Substitutions in a nanobody against a luciferase domain-containing protein

The target was a luciferase domain-containing protein from Gammaproteobacteria.

Target sequence: MSPLKLPTRVGVKPRTNPLPPHLQYDQYSPLEIYQSLADWMFNAFPKSREHKTLISVPSSRAMWLDENIKNTPRDGFMPPPTASREFAHLHKDGSIHVCLPQKDIDAVYDAKWGEPHPYKKHGVNEILVYAPQNKKEMETLKQVIVASYEYLTNEVYVPIYQ

Starting nanobody (VHH), numbered sequentially rather than by an antibody scheme: QVQLVESGGGLVQAGGSLRLSCAASGSTTVIVATGWYRQAPGKQRELVAAITSGGLTHYADSVKGRFTISRGNAKNTVYLQMNSLSVEDTAVYYCAAAHFFYPWLARLPEYWNYWGQGTQVTVSS

Predicted starting complex, target first:
Amino acid sequence: MSPLKLPTRVGVKPRTNPLPPHLQYDQYSPLEIYQSLADWMFNAFPKSREHKTLISVPSSRAMWLDENIKNTPRDGFMPPPTASREFAHLHKDGSIHVCLPQKDIDAVYDAKWGEPHPYKKHGVNEILVYAPQNKKEMETLKQVIVASYEYLTNEVYVPIYQ
Amino acid sequence: QVQLVESGGGLVQAGGSLRLSCAASGSTTVIVATGWYRQAPGKQRELVAAITSGGLTHYADSVKGRFTISRGNAKNTVYLQMNSLSVEDTAVYYCAAAHFFYPWLARLPEYWNYWGQGTQVTVSS
Repeated sequence: MSPLKLPTRVGVKPRTNPLPPHLQYDQYSPLEIYQSLADWMFNAFPKSREHKTLISVPSSRAMWLDENIKNTPRDGFMPPPTASREFAHLHKDGSIHVCLPQKDIDAVYDAKWGEPHPYKKHGVNEILVYAPQNKKEMETLKQVIVASYEYLTNEVYVPIYQ
Repeated sequence: QVQLVESGGGLVQAGGSLRLSCAASGSTTVIVATGWYRQAPGKQRELVAAITSGGLTHYADSVKGRFTISRGNAKNTVYLQMNSLSVEDTAVYYCAAAHFFYPWLARLPEYWNYWGQGTQVTVSS
């Protein structure tokens, strides 16, 4: 699959915690945008489900891949490889952590839409993708989440929810 | 700021059981994982067990099948049920909490943000 093609993020880089918990501390998603992203995220993916996060703060909402999906990439989950099928979670601030193949990670960084986890040097493969401020930016976040899902399923995503 | 208080330590005969409790207070909503460490005299502190806020558990090989870590109904309390105790389990047991948890990081004491004062467990033969 080709790397993500993302529009470049406009504005100053958000403030984030340089140590866990790796959260965004300014430029939060407006409530309407957060709710719209959450509603879409947890209804748009037929081979996944919402589940309690195992590794983020309790207020985070997590996506888990269905157990019957086989031959999944080892680094597509947080943490890999575990009983957990968690591949993305949404923070209250509107930012996400997500697992992606390296080519798409590079595309997110090049577009200024994300940053590595503070413990990347210790084998933490999830990245932070910044909170969207508006509907246009939310479409960028959707592309990133779709890329993670496609990486895990090895399928082209077909939209089932607006 | 998080504070951790252990309880339930004491003296027990070999083959017996104890239940340790760790009560957390303060800014507990940032805690992702709670764990138990132990340190015997003259030895390095070692991980015993850990549990995440989402319920994922991890155990040291030396305690698997004998010890169970769980989260209490009070939400801010974590328990360590210790069964089939032997003299080798004699140590000070410390509760620890962290903002982040991956299994391979849990063995590194420097990744745990908060520590309790410890509770003594002594197993007599």

All structures and binding effects described here were predicted by computation, and none was measured.

The first step made the substitution Phe100→Tyr, adding a hydroxyl to a ring in the nanobody's CDR3. The starting design could not be placed reliably on the target, so the contacts of Phe100 were unknown. The change was computed to be unfavorable. The variant's placement was also uncertain, leaving no structural explanation.

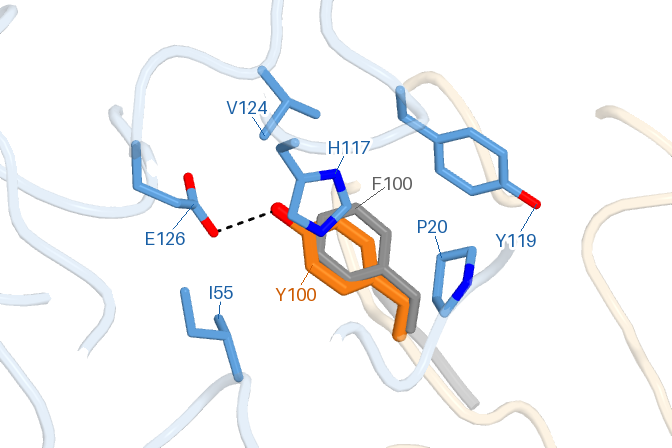
Phe100→Tyr, with the old side chain in gray, the new one in orange, and target residues including Pro20, His117, Tyr119 and Glu126 in blue. Throughout, dashed lines are the polar contacts of just the one model drawn; only those that persist from model to model count as bonds in the text.

Step two tried Pro103→Gln on the starting design, exchanging a rigid CDR3 residue with unknown partners for a flexible, polar one. This was computed to be unfavorable. No dependable contacts emerged, though the proline may have helped to shape the loop.

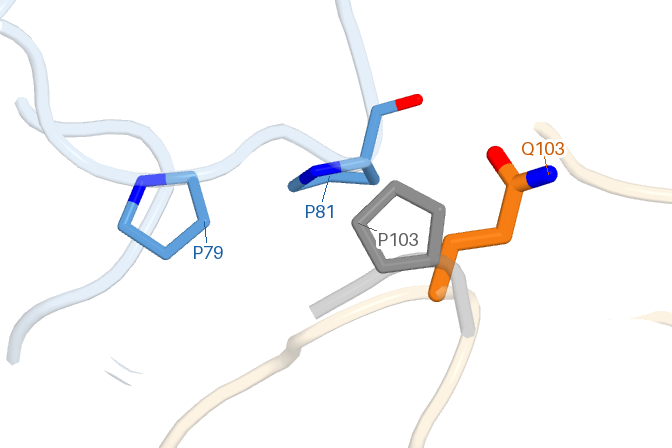
Pro103→Gln beside target Pro79 and Pro81.

In step three, Thr52→Leu put a larger, nonpolar side chain into CDR2, again with no known contacts for the old residue. The computed effect was unfavorable, and the starting design remained the running best. The binding geometry was still too uncertain to suggest why.

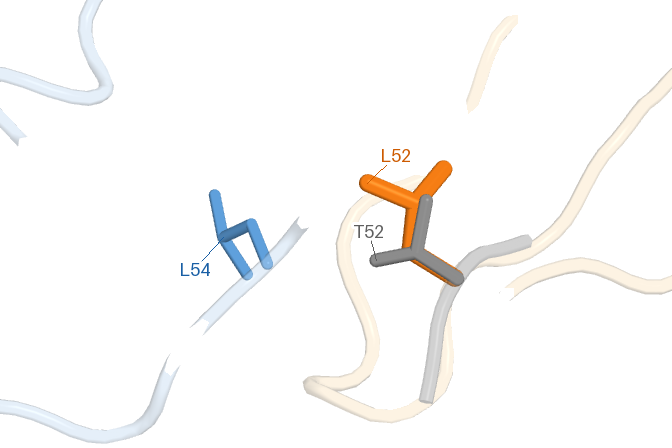
Thr52→Leu with target Leu54.

Step four, Thr29→Asp, introduced a negative charge in CDR1, where the threonine's partners were likewise unknown. It was computed to be strongly favorable and became the running best. The nanobody could now be placed on the target, but Asp29 only grazed target Val57 and Pro58. Such light contact did not explain the gain, which may have come indirectly through loop conformation or charge.

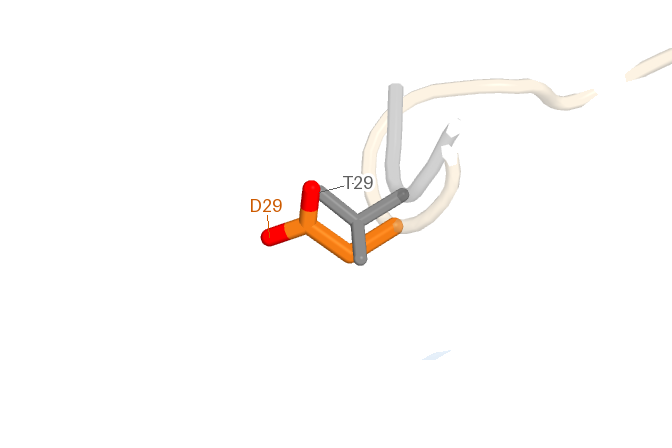
Thr29→Asp, with no target residue near enough to be drawn.

With Asp29 retained, step five made Tyr111→Leu in CDR3. The tyrosine had rested against target Tyr119 and His122 and formed a hydrogen bond to the histidine. The substitution was computed to be highly favorable, so the running best now carried both Asp29 and Leu111. Leucine touched the same two residues without the hydrogen bond, and nanobody Leu105 lost its contact with target Tyr119. A smaller aliphatic group probably fitted against these target rings better than another ring did.

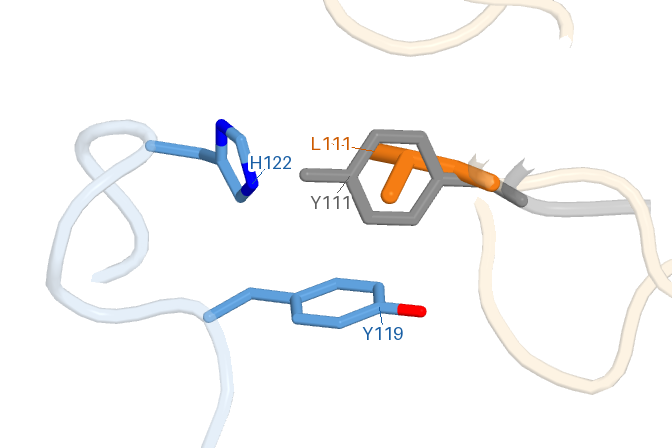
Tyr111→Leu next to target Tyr119 and His122.

Step six shortened a CDR1 side chain with Val32→Ala. The valine had lain against a target loop at Ile55, Ser56 and Val57. The result was computed to be strongly unfavorable. Alanine only brushed Ile55 and Ser56, which suggested that it left space unfilled. New contacts from nanobody Tyr102 to target Ile55 and from nanobody Leu105 to target Tyr119 evidently did not compensate.

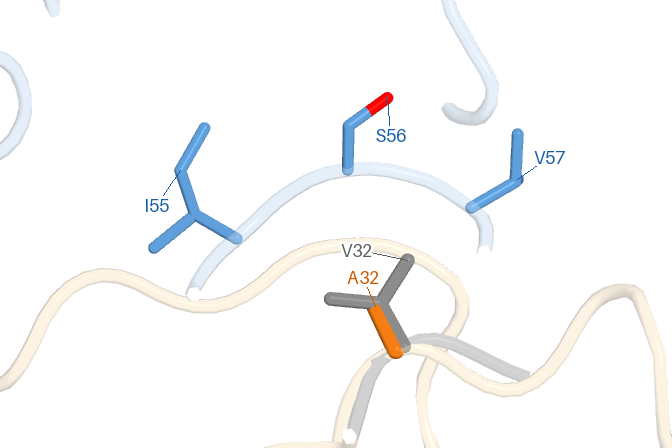
Val32→Ala with target Ile55, Ser56 and Val57.

Step seven, Val32→Phe, placed a large ring where the valine met that same stretch of target loop. This too was computed to be very unfavorable. Phenylalanine reached target Pro21 and kept Ser56 and Val57, but lost Ile55. The ring was probably the wrong shape for the space that valine occupied.

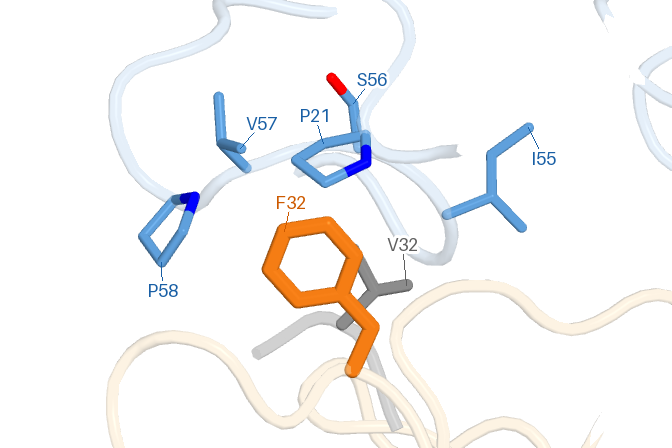
Val32→Phe among target Pro21, Ile55, Ser56, Val57 and Pro58.

Step eight repeated Phe100→Tyr, now on the running best with Asp29 and Leu111, where the phenylalanine contacted target Pro20, His117, Tyr119 and Val124. It was computed to be unfavorable by a wide margin. Tyrosine kept those partners and added a hydrogen bond to target Glu126, while nanobody Leu105 regained target Tyr119. The contacts alone did not explain the loss. A cost for burying the hydroxyl away from water would fit both attempts at this substitution.

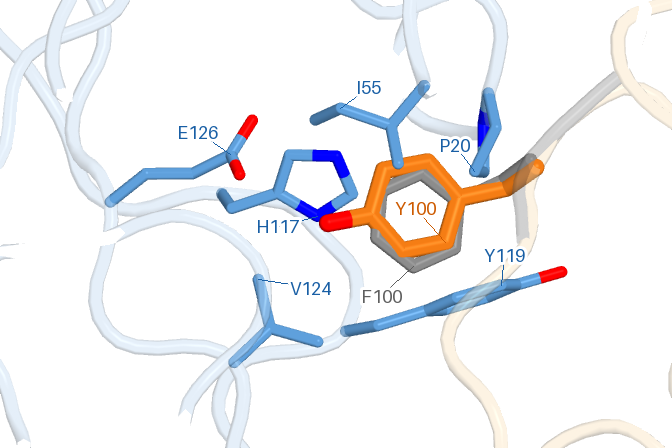
Phe100→Tyr among target Pro20, His117, Tyr119, Val124 and Glu126.

In step nine, Trp104→Phe reduced a CDR3 ring system that lay against target Pro79 and Pro80 and hydrogen-bonded to the backbone of target His122. The computed effect was roughly neutral, and the running best kept its tryptophan. Phenylalanine retained only Pro80, so an aromatic face against that proline may have supplied most of what the position contributed.

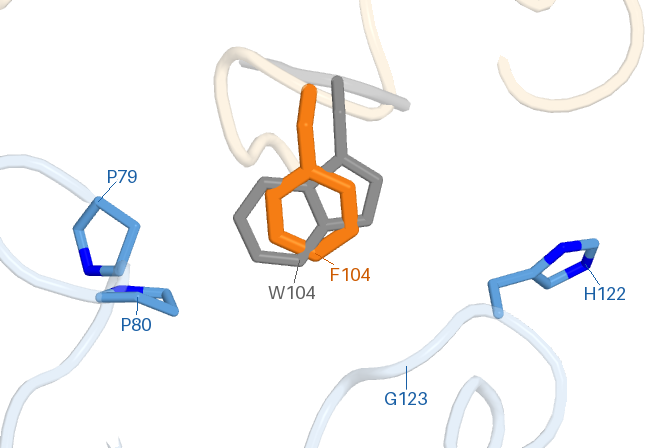
Trp104→Phe with target Pro79, Pro80, His122 and Gly123.

Step ten was Tyr102→Val in CDR3. The tyrosine had touched target Met78, Pro79, Pro80 and Val124 and formed a hydrogen bond to target Glu126. Its replacement was computed to be strongly unfavorable. The complex could no longer be modelled reliably, plausibly because valine could neither span that nonpolar surface nor bond to the glutamate.

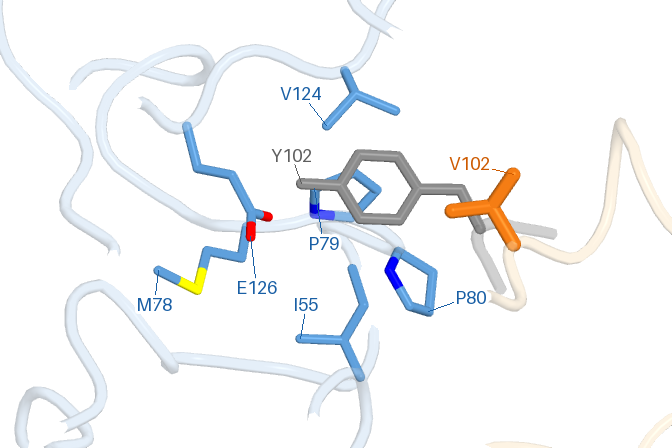
Tyr102→Val with target Met78, Pro79, Pro80, Val124 and Glu126.

Step eleven, Val32→Ser, offered a small polar side chain to the valine's partners, target Ile55, Ser56 and Val57. A large unfavorable effect was computed. Serine hydrogen-bonded to the backbone of Ile55 and Ser56, and nanobody Tyr102 gained contact with target Ile55. Those bonds, which must compete with water, seemed a poor exchange for valine's nonpolar bulk.

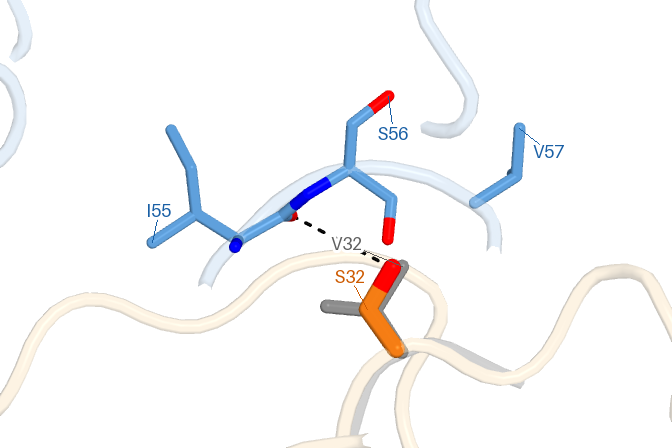
Val32→Ser beside target Ile55, Ser56 and Val57.

Step twelve made Thr52→Arg in CDR2, where the threonine in the running best hydrogen-bonded to the backbone of target Leu54. The substitution was computed to be highly unfavorable, and the variant had no trustworthy placement. Since leucine had also fared poorly here in the starting design, this close approach to the target backbone may have required a short, polar side chain.

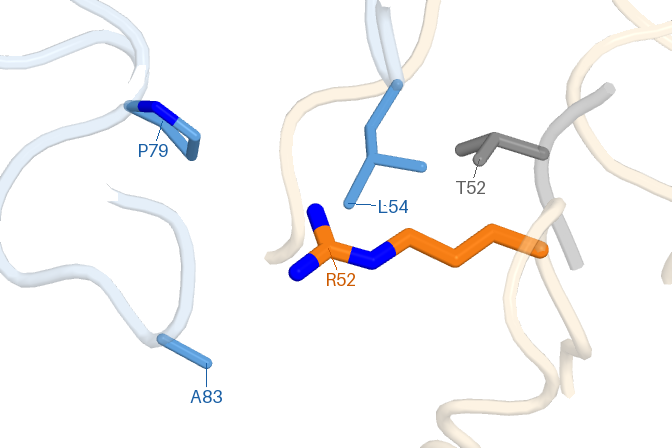
Thr52→Arg with target Leu54, Pro79 and Ala83.

In step thirteen, Leu56→Arg altered a nearby CDR2 residue that leaned against target Leu54. The outcome was computed to be very unfavorable. No reliable contacts could be assigned to the arginine, but a charged group was likely a poor replacement in a hydrophobic pairing of leucines.

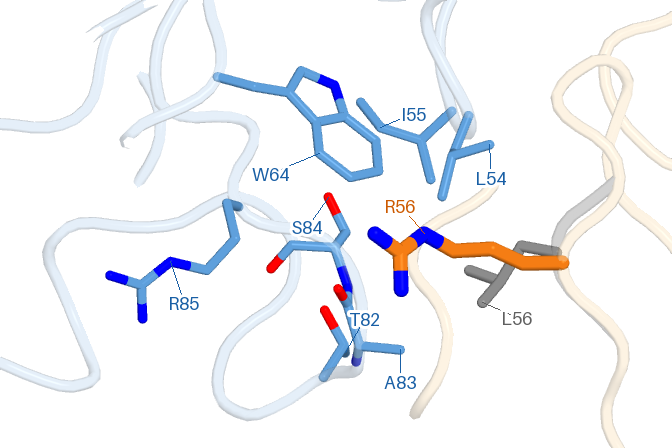
Leu56→Arg overlaid on the running best's pose, with target residues including Leu54, Trp64 and Arg85.

Step fourteen, Val32→Leu, kept the side chain facing target Ile55, Ser56 and Val57 aliphatic but lengthened it. It was computed to be strongly unfavorable. Leucine held Ser56 and Val57 and, like phenylalanine, lost Ile55. Leucine branches one carbon farther from the backbone than valine, so shape appeared to matter as well as hydrophobicity.

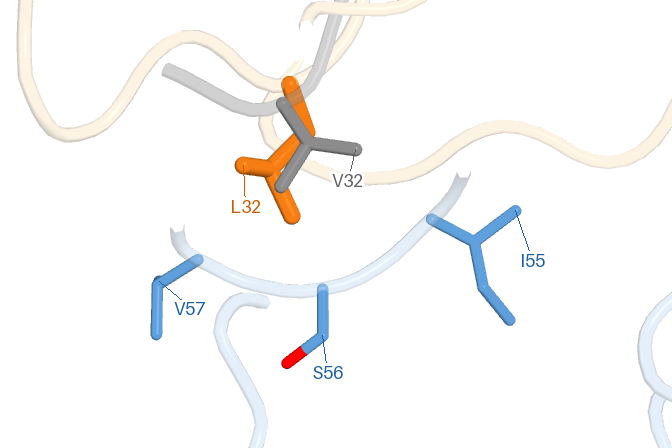
Val32→Leu alongside target Ile55, Ser56 and Val57.

Step fifteen, Tyr102→Phe, removed the hydroxyl that bonded to target Glu126 while preserving the ring that met target Met78, Pro79, Pro80 and Val124. This was computed to be unfavorable, though less so than valine at this position. The ring now touched target His117, Val124 and Glu126, having left the Met78 to Pro80 stretch. Its neighbors adjusted too: nanobody Phe100 lost target His117 and Val124, nanobody Trp104 gained target Gly123 and Val124, and nanobody Leu105 regained target Tyr119. The hydroxyl probably held the ring in place and thereby helped to organize CDR3.

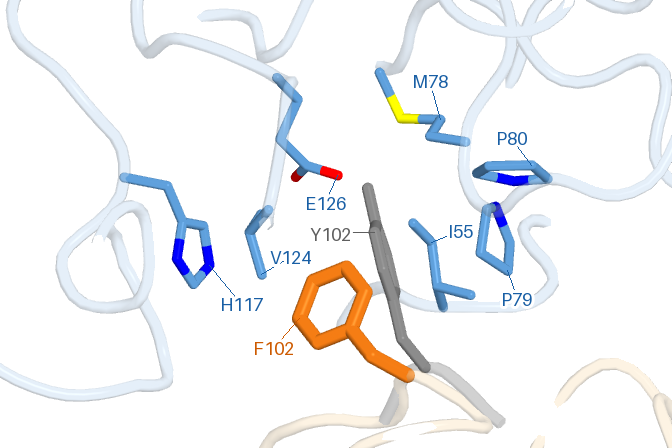
Tyr102→Phe among target Met78, Pro79, Pro80, His117, Val124 and Glu126.

Step sixteen tried His99→Tyr at a CDR3 position resting on target Pro20 and Pro21. Essentially no change was computed, and histidine stayed in the running best. Tyrosine met the same prolines, suggesting that either flat ring could cover them.

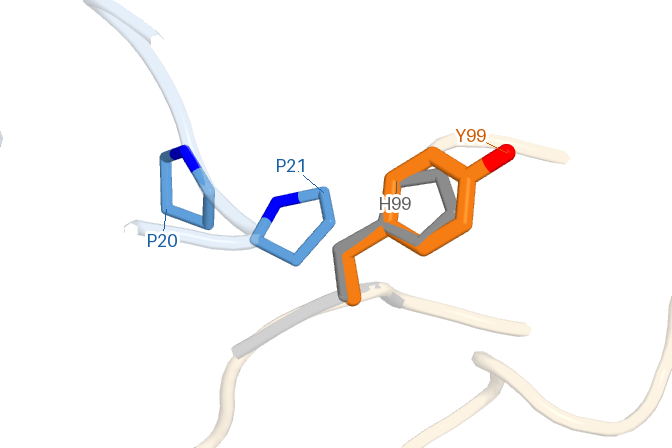
His99→Tyr next to target Pro20 and Pro21.

In step seventeen, Val32→Thr swapped a methyl group for a hydroxyl in the side chain contacting target Ile55, Ser56 and Val57. The swap was computed to be unfavorable, but less severely than the other substitutions at this position. Threonine kept Ile55 and Ser56 and lost Val57. Its valine-like branching probably preserved part of the fit, while its hydroxyl suited the site less well.

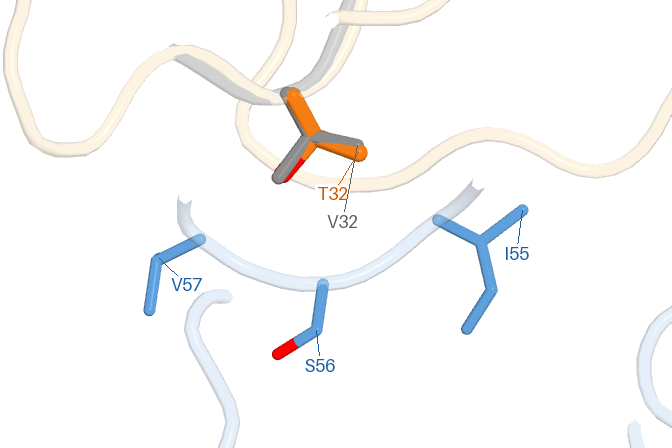
Val32→Thr with target Ile55, Ser56 and Val57.

The best design overall was the one from step five, carrying Thr29→Asp and Tyr111→Leu. It was computed to be far more favorable than the starting design, and its interface, formed with target loops, was predicted with moderate confidence.

Final nanobody sequence: QVQLVESGGGLVQAGGSLRLSCAASGSTDVIVATGWYRQAPGKQRELVAAITSGGLTHYADSVKGRFTISRGNAKNTVYLQMNSLSVEDTAVYYCAAAHFFYPWLARLPELWNYWGQGTQVTVSS

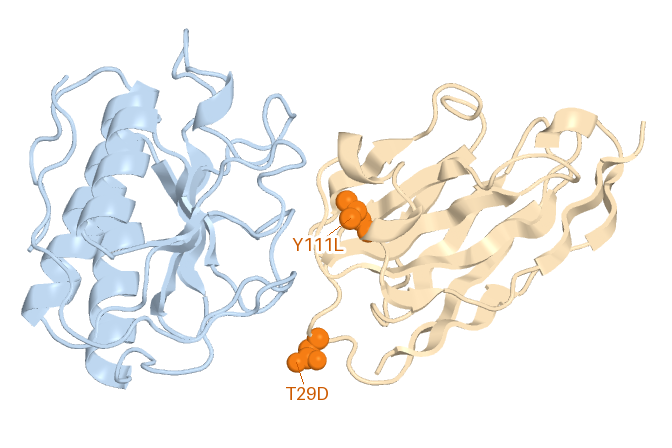
The whole final complex, with the target in pale blue, the nanobody in pale orange, and its Asp29 and Leu111 side chains as orange spheres.

The predictions favored a largely aromatic and nonpolar CDR3. They preferred phenylalanine at nanobody position 100, against target Pro20, His117, Tyr119 and Val124, and tyrosine at 102, bridging the target's Met78 to Pro80 stretch and Glu126. Leucine at nanobody position 111 suited target Tyr119 and His122. Nanobody positions 99 and 104 each tolerated another aromatic ring against target prolines, and proline was preferred to glutamine at 103, although that was tested only in the starting design.

Outside CDR3, the predictions favored aspartate at nanobody position 29, for reasons the contacts left unclear, and compact, branched valine at 32, against target Ile55 to Val57. Target Leu54 was best met by the nanobody's short, hydrogen-bonding Thr52 and hydrophobic Leu56. The changes to avoid were a smaller, larger or more polar residue at 32, longer side chains at 52, arginine at 56, a hydroxyl on the ring at 100, and loss of the ring or hydroxyl at 102. At positions 32, 100 and 111, predicted binding was better with a well-fitted nonpolar side chain than with one that made an extra hydrogen bond.